# Shaping an antibody against a UPF0102 protein

Let's begin with a tryptophan. It sits in a helix of our target, the UPF0102 protein EON61_06340 from Alphaproteobacteria, where it joins a leucine and a methionine in a hydrophobic patch bordered by lysines and arginines. All the structures and binding effects we discuss are predicted by computation, and none is measured.

Here is the target: MRRLRERKGRRAENAAALWLQMKGYRILDRRARTPACEIDLIATKKNMLAFVEVKMRSRHETALESVTPGLRRRIEQAARIWTTSRHKLQNHNWRFDIVLMSPGRLPRHMPDAWRAEN

And here is our starting antibody Fv: VH: DVQLQQSGAELVRPGASVKLSCKASGYTFTDLGIHWVKQTPVHGLEWIGAIFPKYDESAYSQKFKGKATKTADKSSSTAYMELRSLTSEDSAVYYCTIVTPDLPGLNYWGQGTLVTVSS VL: DIVMTQSPKSMSMSVGERVTLSCKASENAFNELSWYQQKPEQSPKLLIYGASTRATGVPDRFTGSGSATDFTLTLSSVQAEDLADYYCGQGAAPPITFGAGTKLELK

Folding the sequences together gives this model.
Amino acid sequence: MRRLRERKGRRAENAAALWLQMKGYRILDRRARTPACEIDLIATKKNMLAFVEVKMRSRHETALESVTPGLRRRIEQAARIWTTSRHKLQNHNWRFDIVLMSPGRLPRHMPDAWRAEN
Amino acid sequence: DVQLQQSGAELVRPGASVKLSCKASGYTFTDLGIHWVKQTPVHGLEWIGAIFPKYDESAYSQKFKGKATKTADKSSSTAYMELRSLTSEDSAVYYCTIVTPDLPGLNYWGQGTLVTVSS
Amino acid sequence: DIVMTQSPKSMSMSVGERVTLSCKASENAFNELSWYQQKPEQSPKLLIYGASTRATGVPDRFTGSGSATDFTLTLSSVQAEDLADYYCGQGAAPPITFGAGTKLELK
């Protein structure tokens, strides 16, 4: 069961990455492990640094609700950790995105889904 | 300067195939996806799909699967789109276009290729 | 697919008038909305991206606004060179989809 979910998650992340690349993003990292959590995709476009959560859901309207305040804080902390060693990215504008994946549908990119808290 | 130079107009018969080209210059060809858009008076602008040359990967609008095939030649910095089994519904102007990292949106367009399918 | 509905289909305006064009999405397109200008016998030209950001070289009389499902392009003072078709297009989800366009005529 866990390996099947990981394979479906990898296909979803690959599809999300391709869609972002078609829209002009450059993928900097995938499944970026940090002590705080794993970030699904990290992408850049112009002066933007996007930390992307890829979600598998059957209903689009629940995507933001599925990223709980606790998960958001962990992703924000992971983003800080990941960015610390990458000095050239320190002045980029951060954005936290969701890409919603549903069976039989193409990816839906929700940019700027939430903002980091101070 | 980014430029997308498209092949010339095509006059073709129903049932035939046509292969359109889009030569890119002014940027690293493998860094960006190349999109194809169809334009008719009836349907306006319709996205056909895109190809990302670095990985030779494509996405298609469901409407155009089976109708259109996209390829890219890295050595000549040229993207191609083949349209199969042509009908009068395929008569249109076809554009190639890209999204660059500095401007979200389709911000460089080829000049368009007119395809006329006549019996 | 996200359906983009533009209104009006066409309008005739005098130089100096204020024009407002509407674009509505059938699903939330967030701010992934662009506006394009197409003059006769030319390719589309990007005017606005991210719903409200002007592309390089676009006069500040062009203003984009809105989010989610309701978007507006406003020309504060129409000029003769603004004769064109105007299209909105969304990039929130593939396929990229466009509105049917608004034809702006002067006179």
């Amino acid at each position: 069961m866990r390996r099947l979910r990981e394979r479906k998650g990898r296909r979803a992340e690959n599809a999300a990455a391709l869609w972002l690349q078609m829209k002009g993003y450059r993928i900097l990292d995938r499944r970026a492990r940090t002590p705080a959590c794993e970030i699904d995709l990290i992408a850049t476009k112009k002066n933007m640094l996007a930390f992307v959560e890829v979600k598998m859901r059957s209903r689009h309207e629940t995507a933001l609700e599925s990223v709980t305040p606790g998960l958001r804080r962990r992703i924000e902390q992971a983003a800080r950790i990941w960015t610390t060693s990458r000095h050239k990215l320190q002045n980029h504008n951060w954005r936290f995105d969701i890409v919603l994946m549903s069976p039989g549908r193409l990816p839906r990119h929700m940019p700027d889904a939430w903002r980091a808290e101070n | 300067d980014v430029q997308l130079q498209q092949s010339g107009a095509e006059l073709v018969r129903p049932g035939a195939s046509v292969k359109l080209s889009c030569k890119a210059s002014g940027y690293t060809f493998t860094d960006l996806g190349i999109h194809w858009v169809k334009q008719t008076p009836v349907h306006g602008l319709e996205w056909i799909g895109a190809i990302f040359p670095k990985y030779d990967e494509s996405a298609y609008s469901q409407k155009f699967k089976g109708k259109a095939t996209k390829t890219a030649d890295k050595s000549s910095s040229t993207a191609y789109m083949e349209l199969r089994s042509l009908t009068s519904e395929d008569s249109a102007v076809y554009y190639c276009t890209i999204v660059t990292p500095d401007l979200p949106g389709l911000n460089y367009w080829g000049q368009g290729t007119l395809v006329t399918v006549s019996s | 697919d996200i359906v983009m509905t533009q209104s009006p289909k066409s309008m005739s305006m005098s130089v100096g008038e204020r024009v407002t064009l509407s674009c509505k999405a059938s699903e939330n397109a967030f701010n992934e909305l662009s506006w394009y200008q197409q003059k006769p016998e030319q390719s589309p030209k990007l005017l606005i991206y991210g719903a409200s950001t002007r592309a390089t070289g676009v006069p500040d009389r062009f203003t984009g606004s809105g989010s989610a499902t309701d978007f507006t392009l406003t020309l504060s003072s129409v000029q003769a060179e603004d004769l064109a078709d105007y299209y909105c297009g969304q990039g929130a989800a593939p396929p990229i989809t466009f509105g049917a366009g608004t034809k702006l005529e002067l006179k």

Antibody residues carry H: for the heavy chain or L: for the light, numbered sequentially along each chain. Target residues, like our tryptophan, Trp19, have no prefix. Each candidate is made from, and compared with, the best design so far, which we call the reference.

## 1. L:Glu32 to Gln

We start in CDR-L1, where L:Glu32 forms a salt bridge with Lys23 and rests against Pro111. Glutamine keeps the shape and removes the charge.

Computed binding goes down, and the starting design remains the reference. The candidate has no reliable pose to inspect, but losing the attraction to Lys23, with nothing to compensate, is a plausible cause.

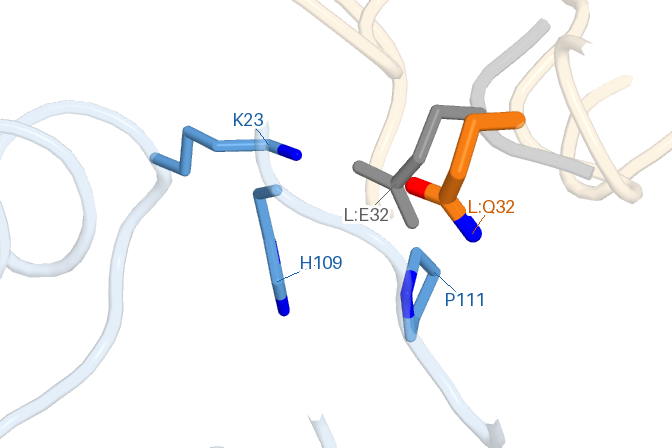
L:Glu32 to Gln beside Lys23, His109 and Pro111, with the old side chain gray, the new one orange and the target's residues blue. The close-ups each come from a single predicted structure, whose polar contacts are dashed; the text counts only contacts that most of the models share.

## 2. H:Val99 to Ile

Over in CDR-H3, H:Val99 lies against the same Lys23. Isoleucine extends this branched side chain by one carbon.

Computed binding goes up, giving us a new reference. H:Ile99 still meets Lys23, while H:Pro101 gains contact with Lys45 and L:Phe30 loses Pro111. The extra carbon may fit more snugly along the lysine's hydrocarbon stem.

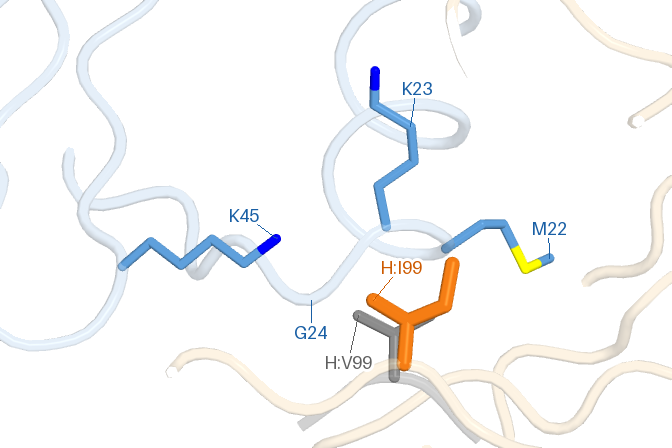
H:Val99 to Ile, with Met22, Lys23, Gly24 and Lys45.

## 3. H:Phe52 to Val

The ring of H:Phe52, in CDR-H2, touches Leu18 and Gln21 on the helix. What happens when we shrink it to valine?

Computed binding stays about level, and we keep phenylalanine. Valine holds Gln21 but no longer reaches Leu18, and H:Tyr55 settles against Gln21 too. The ring appears dispensable, perhaps because its neighbour compensates.

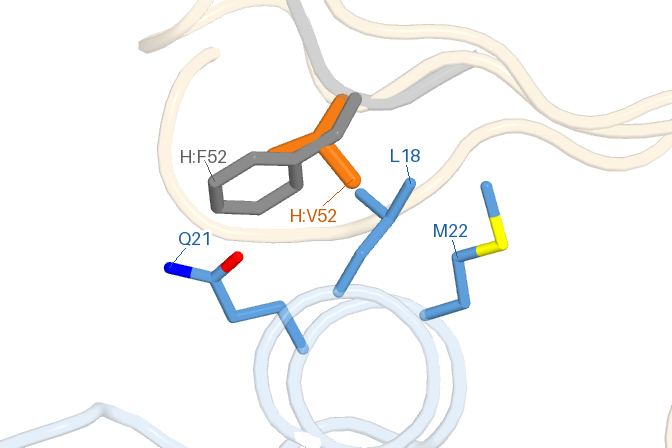
H:Phe52 to Val, with Leu18, Gln21 and Met22.

## 4. L:Ala93 to Gly

In CDR-L3, L:Ala93 sits against Arg108. Glycine takes away its methyl group.

Computed binding goes up sharply, and we carry this mutation forward. The glycine only grazes Trp19, Pro107 and Arg108, so look at its surroundings. Arg108 now touches L:Ile2 and hydrogen-bonds to the backbone of L:Pro94 instead of that of L:Asn28. A smaller, more flexible residue probably lets the loop and the arginine settle together.

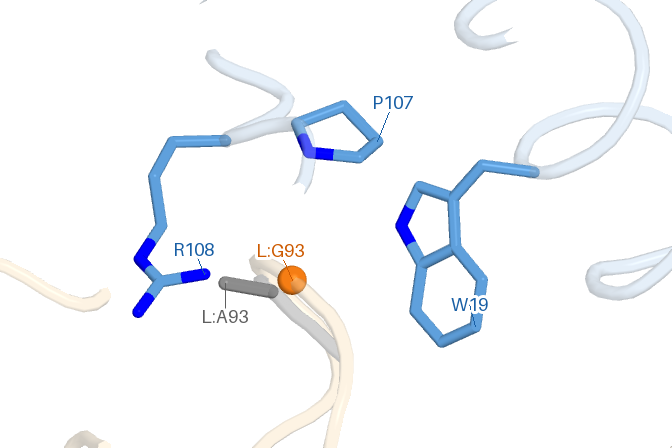
L:Ala93 to Gly, with Trp19, Pro107 and Arg108.

## 5. H:Gly33 to Val, H:Glu57 to His, L:Pro94 to Lys

Here three mutations arrive together. H:Gly33, in CDR-H1, skims Gln21 and Met22, and H:Glu57, in CDR-H2, contacts Leu18. L:Pro94 nestles among Trp19, Leu106 and Pro107, with its backbone bonded to Arg108.

Down goes computed binding, a long way, so the reference stands. No dependable pose emerges. A lysine seems ill suited to a hydrophobic spot near an arginine, but we cannot separate its effect from the others.

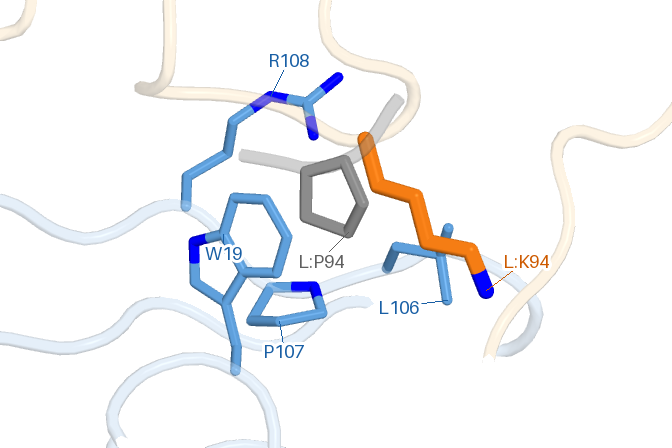
L:Pro94 to Lys laid onto the reference pose, with Trp19, Leu106, Pro107 and Arg108.

## 6. H:Tyr55 to Lys

H:Tyr55, in CDR-H2, makes only glancing contact with Gln21. Lysine replaces its ring with a flexible, positively charged chain.

This candidate becomes the reference, because computed binding goes up. H:Lys55 lies near Arg30, where we would expect repulsion, and elsewhere H:Asp102 picks up Lys46. These contacts do not really explain the gain.

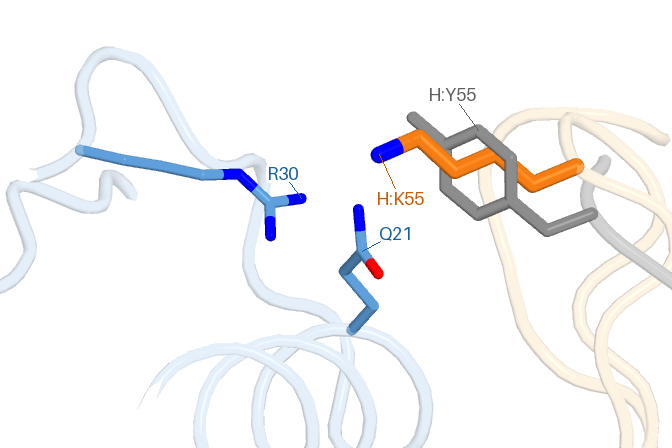
H:Tyr55 to Lys, with Gln21 and Arg30.

## 7. L:Glu27 to Asp, L:Gly93 to Phe, L:Ile96 to Ser

L:Glu27, in CDR-L1, forms salt bridges with Arg105 and Arg108. In CDR-L3, L:Gly93 brushes Trp19, Pro107 and Arg108, and L:Ile96 leans on Trp19. We shorten the first, enlarge the second and make the third small and polar.

Computed binding goes down steeply, and we keep none of them. L:Asp27 reaches only Arg108, L:Phe93 meets Arg108 and Met110, and L:Ser96 has no lasting contact. H:Trp47 gains Trp19 and Leu106, while L:Ile2 loses Arg108. The missing bridge, crowding at the arginine and the loss of isoleucine against Trp19 could each contribute.

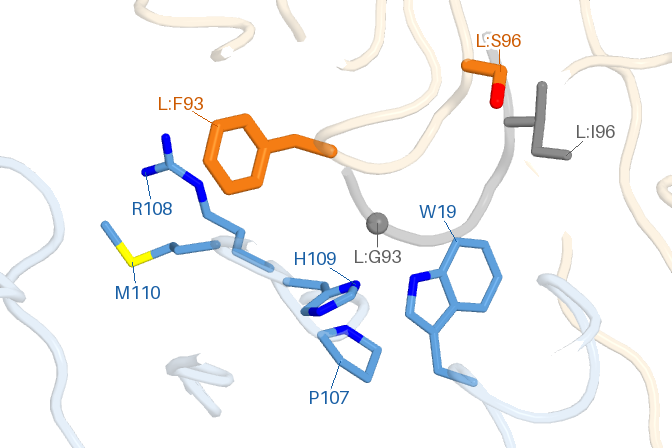
L:Gly93 to Phe and L:Ile96 to Ser, with Trp19, Pro107, Arg108 and Met110.

## 8. H:Ile51 to Val, L:Glu32 to Ile, L:Ile96 to Met

H:Ile51, in CDR-H2, scarcely reaches Met22. L:Glu32 pairs with Lys23 and touches Pro111, and L:Ile96 contacts Trp19. All three replacements are hydrophobic.

The reference survives, as computed binding goes far down. Without a trustworthy pose we can only suggest a cause: isoleucine offers Lys23 neither a charge nor a side-chain hydrogen bond. The other mutations may matter too.

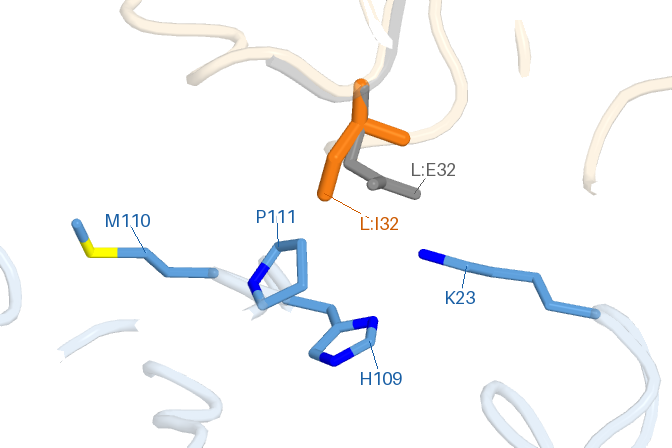
L:Glu32 to Ile laid onto the reference pose, with Lys23, His109, Met110 and Pro111.

## 9. L:Ala92 to Asn, L:Gly93 to Tyr, L:Pro94 to Met

Now we rewrite a stretch of CDR-L3. The backbone of L:Ala92 hydrogen-bonds to Trp19 and to the backbone of His109. L:Gly93 sits lightly by Trp19, Pro107 and Arg108, while L:Pro94 contacts Trp19, Leu106 and Pro107 and bonds to Arg108.

Computed binding goes down, so we set this candidate aside. L:Asn92 adds a hydrogen bond to Lys23 and contact with Pro111, and L:Tyr93 lies against Arg108. L:Met94 keeps the hydrophobic contacts, but its backbone bond moves to Pro107, and L:Ile2 loses Arg108. Disturbing the arrangement around that arginine may outweigh the additions.

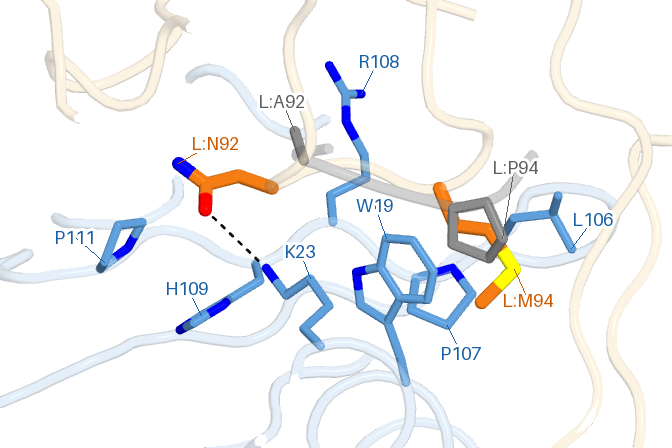
L:Ala92 to Asn and L:Pro94 to Met, with Trp19, Lys23, Leu106 through His109, and Pro111.

## 10. H:Pro101 to Gln

H:Pro101, in CDR-H3, rests on Lys45. Glutamine frees the backbone and offers a polar side chain.

Computed binding hardly moves, and proline stays. Glutamine also touches Lys45, the backbone of H:Thr100 gains a hydrogen bond to that lysine, and H:Asp102 loses Lys46. It looks like an even trade.

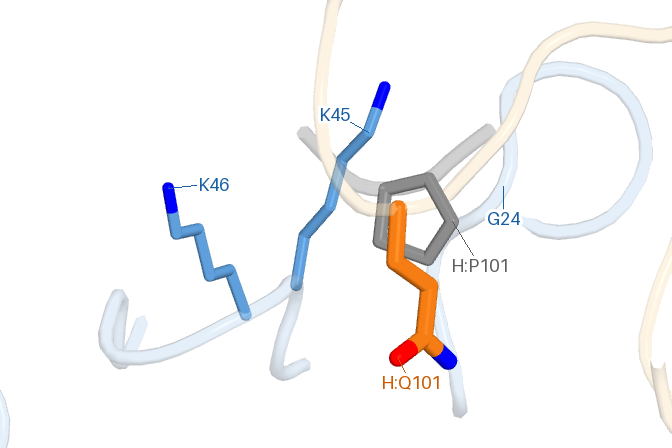
H:Pro101 to Gln, with Gly24, Lys45 and Lys46.

## 11. H:Gly33 to Thr

H:Gly33 lies just within reach of Gln21 and Met22. Threonine puts a branched side chain there.

With it, computed binding goes down, and we retain glycine. H:Thr33 contacts Met22, but H:Ala50 and H:Phe52 both lose that methionine. The newcomer seems to disrupt an existing fit.

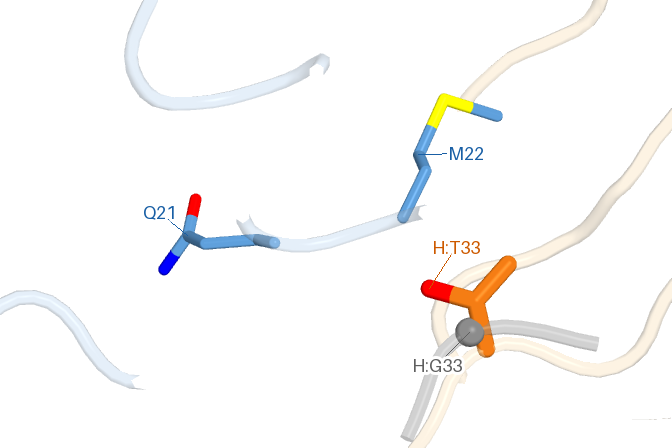
H:Gly33 to Thr, with Gln21 and Met22.

## 12. H:Phe52 to Trp

In the present reference, H:Phe52 touches Gln21 and Met22. This time we enlarge the ring.

Computed binding goes down, leaving the reference unchanged. Tryptophan keeps both partners and adds Leu18, so the contacts alone give no explanation. Since valine is tolerated, this position may accept less bulk more readily than more.

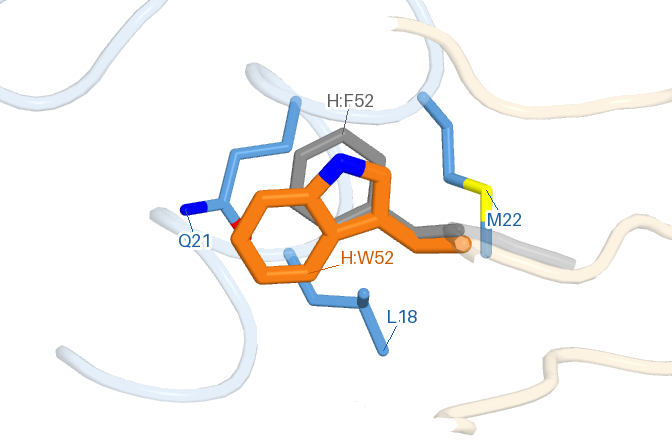
H:Phe52 to Trp, with Leu18, Gln21 and Met22.

## 13. H:Gly33 to Glu, H:Ile51 to Met, L:Glu27 to Asp

H:Gly33 and H:Ile51 both lie at the fringe of Met22, and L:Glu27 bridges Arg105 and Arg108. We add one acid, swap a hydrophobic residue and shorten another acid.

Computed binding goes down by a wide margin, and nothing carries forward. H:Glu33 presses on Met22, H:Met51 finds no stable partner, and L:Asp27 pairs with Arg57 and Arg108. Meanwhile H:Glu57 loses Leu18 and L:Pro94 loses Leu106. Such scattered changes suggest a shifted interface, though we cannot blame any one mutation.

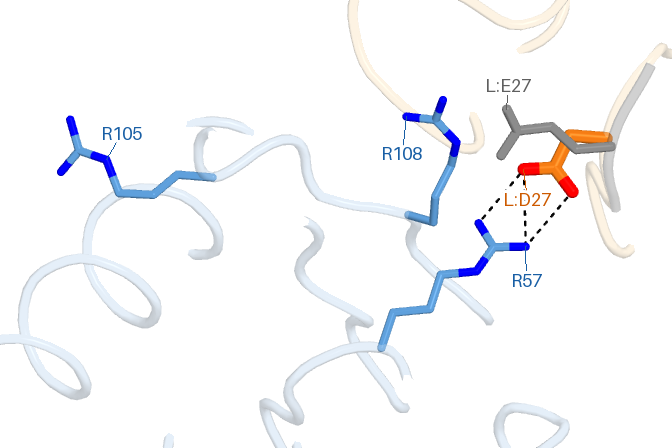
L:Glu27 to Asp, with Arg57, Arg105 and Arg108.

## 14. H:Ser58 to Thr, H:Pro104 to Asp, L:Glu32 to Gln

H:Ser58, in CDR-H2, grazes Leu18 and Met22, and H:Pro104, in CDR-H3, just reaches Lys45. L:Glu32 still has its salt bridge to Lys23 and its contact with Pro111. One loop gains a negative charge as another gives one up.

Computed binding goes up, and all three mutations enter the reference. H:Asp104 forms a salt bridge with Lys45, which also gains a hydrogen bond to the backbone of H:Leu103. L:Gln32 hydrogen-bonds to Lys23 and keeps Pro111, while H:Thr58 stays peripheral.

Remember that this glutamine, alone, lowers computed binding in candidate 1. The new bonds to Lys45 may pay for it, or the changed background may accommodate it better. We have no candidate that isolates the aspartate.

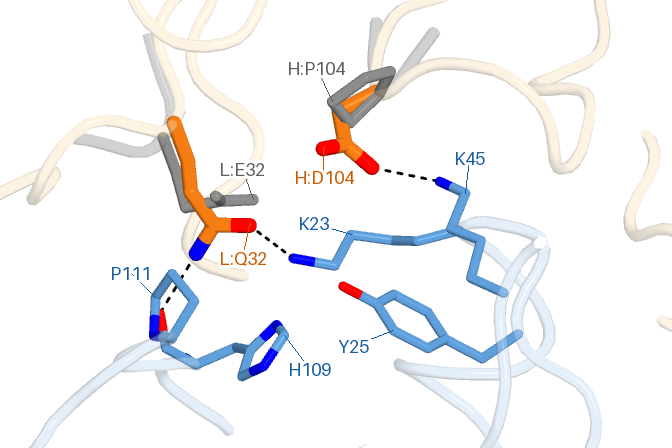
L:Glu32 to Gln and H:Pro104 to Asp, with Lys23, Tyr25, Lys45, His109 and Pro111.

## 15. L:Ala92 to Glu

L:Ala92 holds Trp19 and His109 through its backbone. Glutamate brings a negative charge near Lys23 and Arg108.

Computed binding goes down heavily, so alanine stays. Both backbone bonds persist, but the glutamate touches Arg108 without forming a salt bridge, and L:Phe30 loses His109. A likely cost is confining a charged group without a well-placed partner.

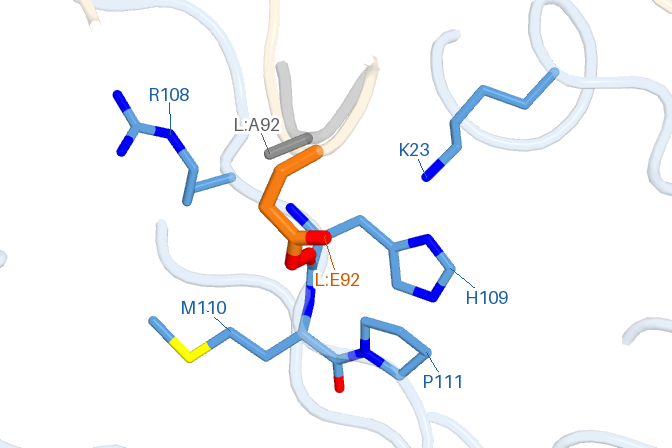
L:Ala92 to Glu, with Lys23 and Arg108 through Pro111.

## 16. H:Pro101 to Gln

We meet this mutation again in a different reference, where H:Pro101 only skims Gly24, Lys45 and Lys46.

Computed binding is essentially unchanged, and the reference holds. H:Gln101 makes a backbone-to-backbone hydrogen bond with Lys46, as proline does in the starting design. The choice between these side chains appears to matter little.

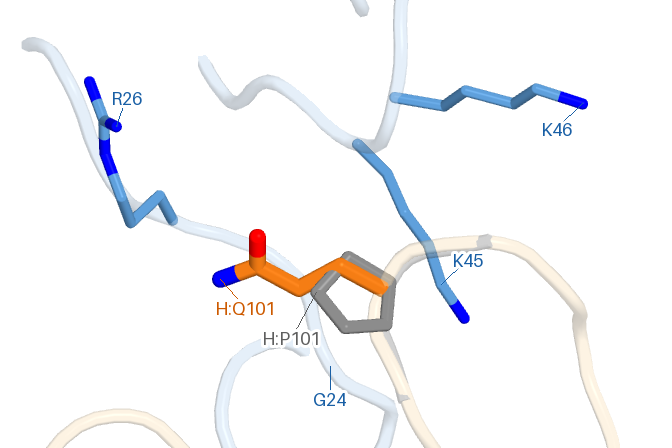
H:Pro101 to Gln, with Gly24, Arg26, Lys45 and Lys46.

## 17. H:Ile51 to Val, H:Ile99 to Leu, L:Pro94 to Tyr

H:Ile51 brushes Met22, and H:Ile99 lies along Lys23. L:Pro94 fits against Trp19, Leu106 and Pro107 while bonding to Arg108. Two mutations are conservative, and the third introduces a large aromatic ring.

Computed binding goes a long way down, and we keep the reference. The candidate cannot be placed on the target with confidence. Tyrosine may be too large for the proline's niche, although either heavy-chain mutation could share the blame.

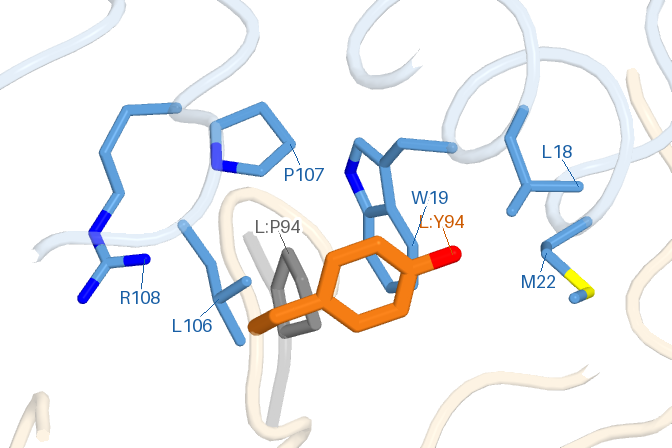
L:Pro94 to Tyr laid onto the reference pose, with Leu18, Trp19, Met22 and Leu106 through Arg108.

## What this target wants from a binder

Our best design is candidate 14, with a confidently predicted interface and computed binding far above the start. It carries H:Tyr55 to Lys, H:Ser58 to Thr, H:Val99 to Ile, H:Pro104 to Asp, L:Glu32 to Gln and L:Ala93 to Gly.

Here is its sequence: VH: DVQLQQSGAELVRPGASVKLSCKASGYTFTDLGIHWVKQTPVHGLEWIGAIFPKKDETAYSQKFKGKATKTADKSSSTAYMELRSLTSEDSAVYYCTIITPDLDGLNYWGQGTLVTVSS VL: DIVMTQSPKSMSMSVGERVTLSCKASENAFNQLSWYQQKPEQSPKLLIYGASTRATGVPDRFTGSGSATDFTLTLSSVQAEDLADYYCGQGAGPPITFGAGTKLELK

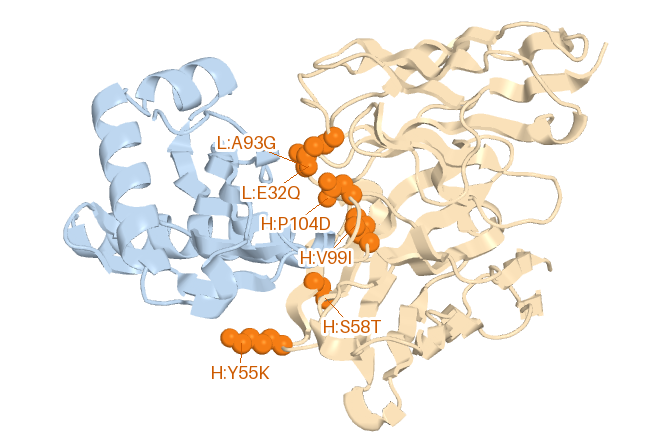
The whole final complex, with the target pale blue, the binder pale orange and side chains that differ from the start as orange spheres.

So let's return to our tryptophan. Around Trp19 and the stretch from Leu106 to His109, the predictions favor a compact CDR-L3. L:Ala92 supplies backbone hydrogen bonds, L:Gly93 appears to leave room for Arg108, and L:Pro94 and L:Ile96 provide hydrophobic contact. Along the helix, the favored design surrounds Met22 with H:His35, H:Ala50 and H:Phe52, and lays the branched H:Ile99 against Lys23.

At the positively charged border, the predictions favor polar partners that reach their mark: L:Glu27 for Arg108, and the combination of H:Asp104 for Lys45 with a hydrogen-bonding L:Gln32 for Lys23. They also favor H:Lys55, for reasons the contacts leave open.

They disfavor replacing H:Gly33 or L:Gly93 with anything larger that we have seen, enlarging H:Phe52 to tryptophan, and putting glutamate at L:Ala92. Replacing L:Pro94 or L:Ile96, shortening L:Glu27 or making L:Gln32 hydrophobic also looks risky, though that evidence comes only from combined mutations. Above all, the predictions favor keeping the small residues small, even where a larger one would touch more of the target.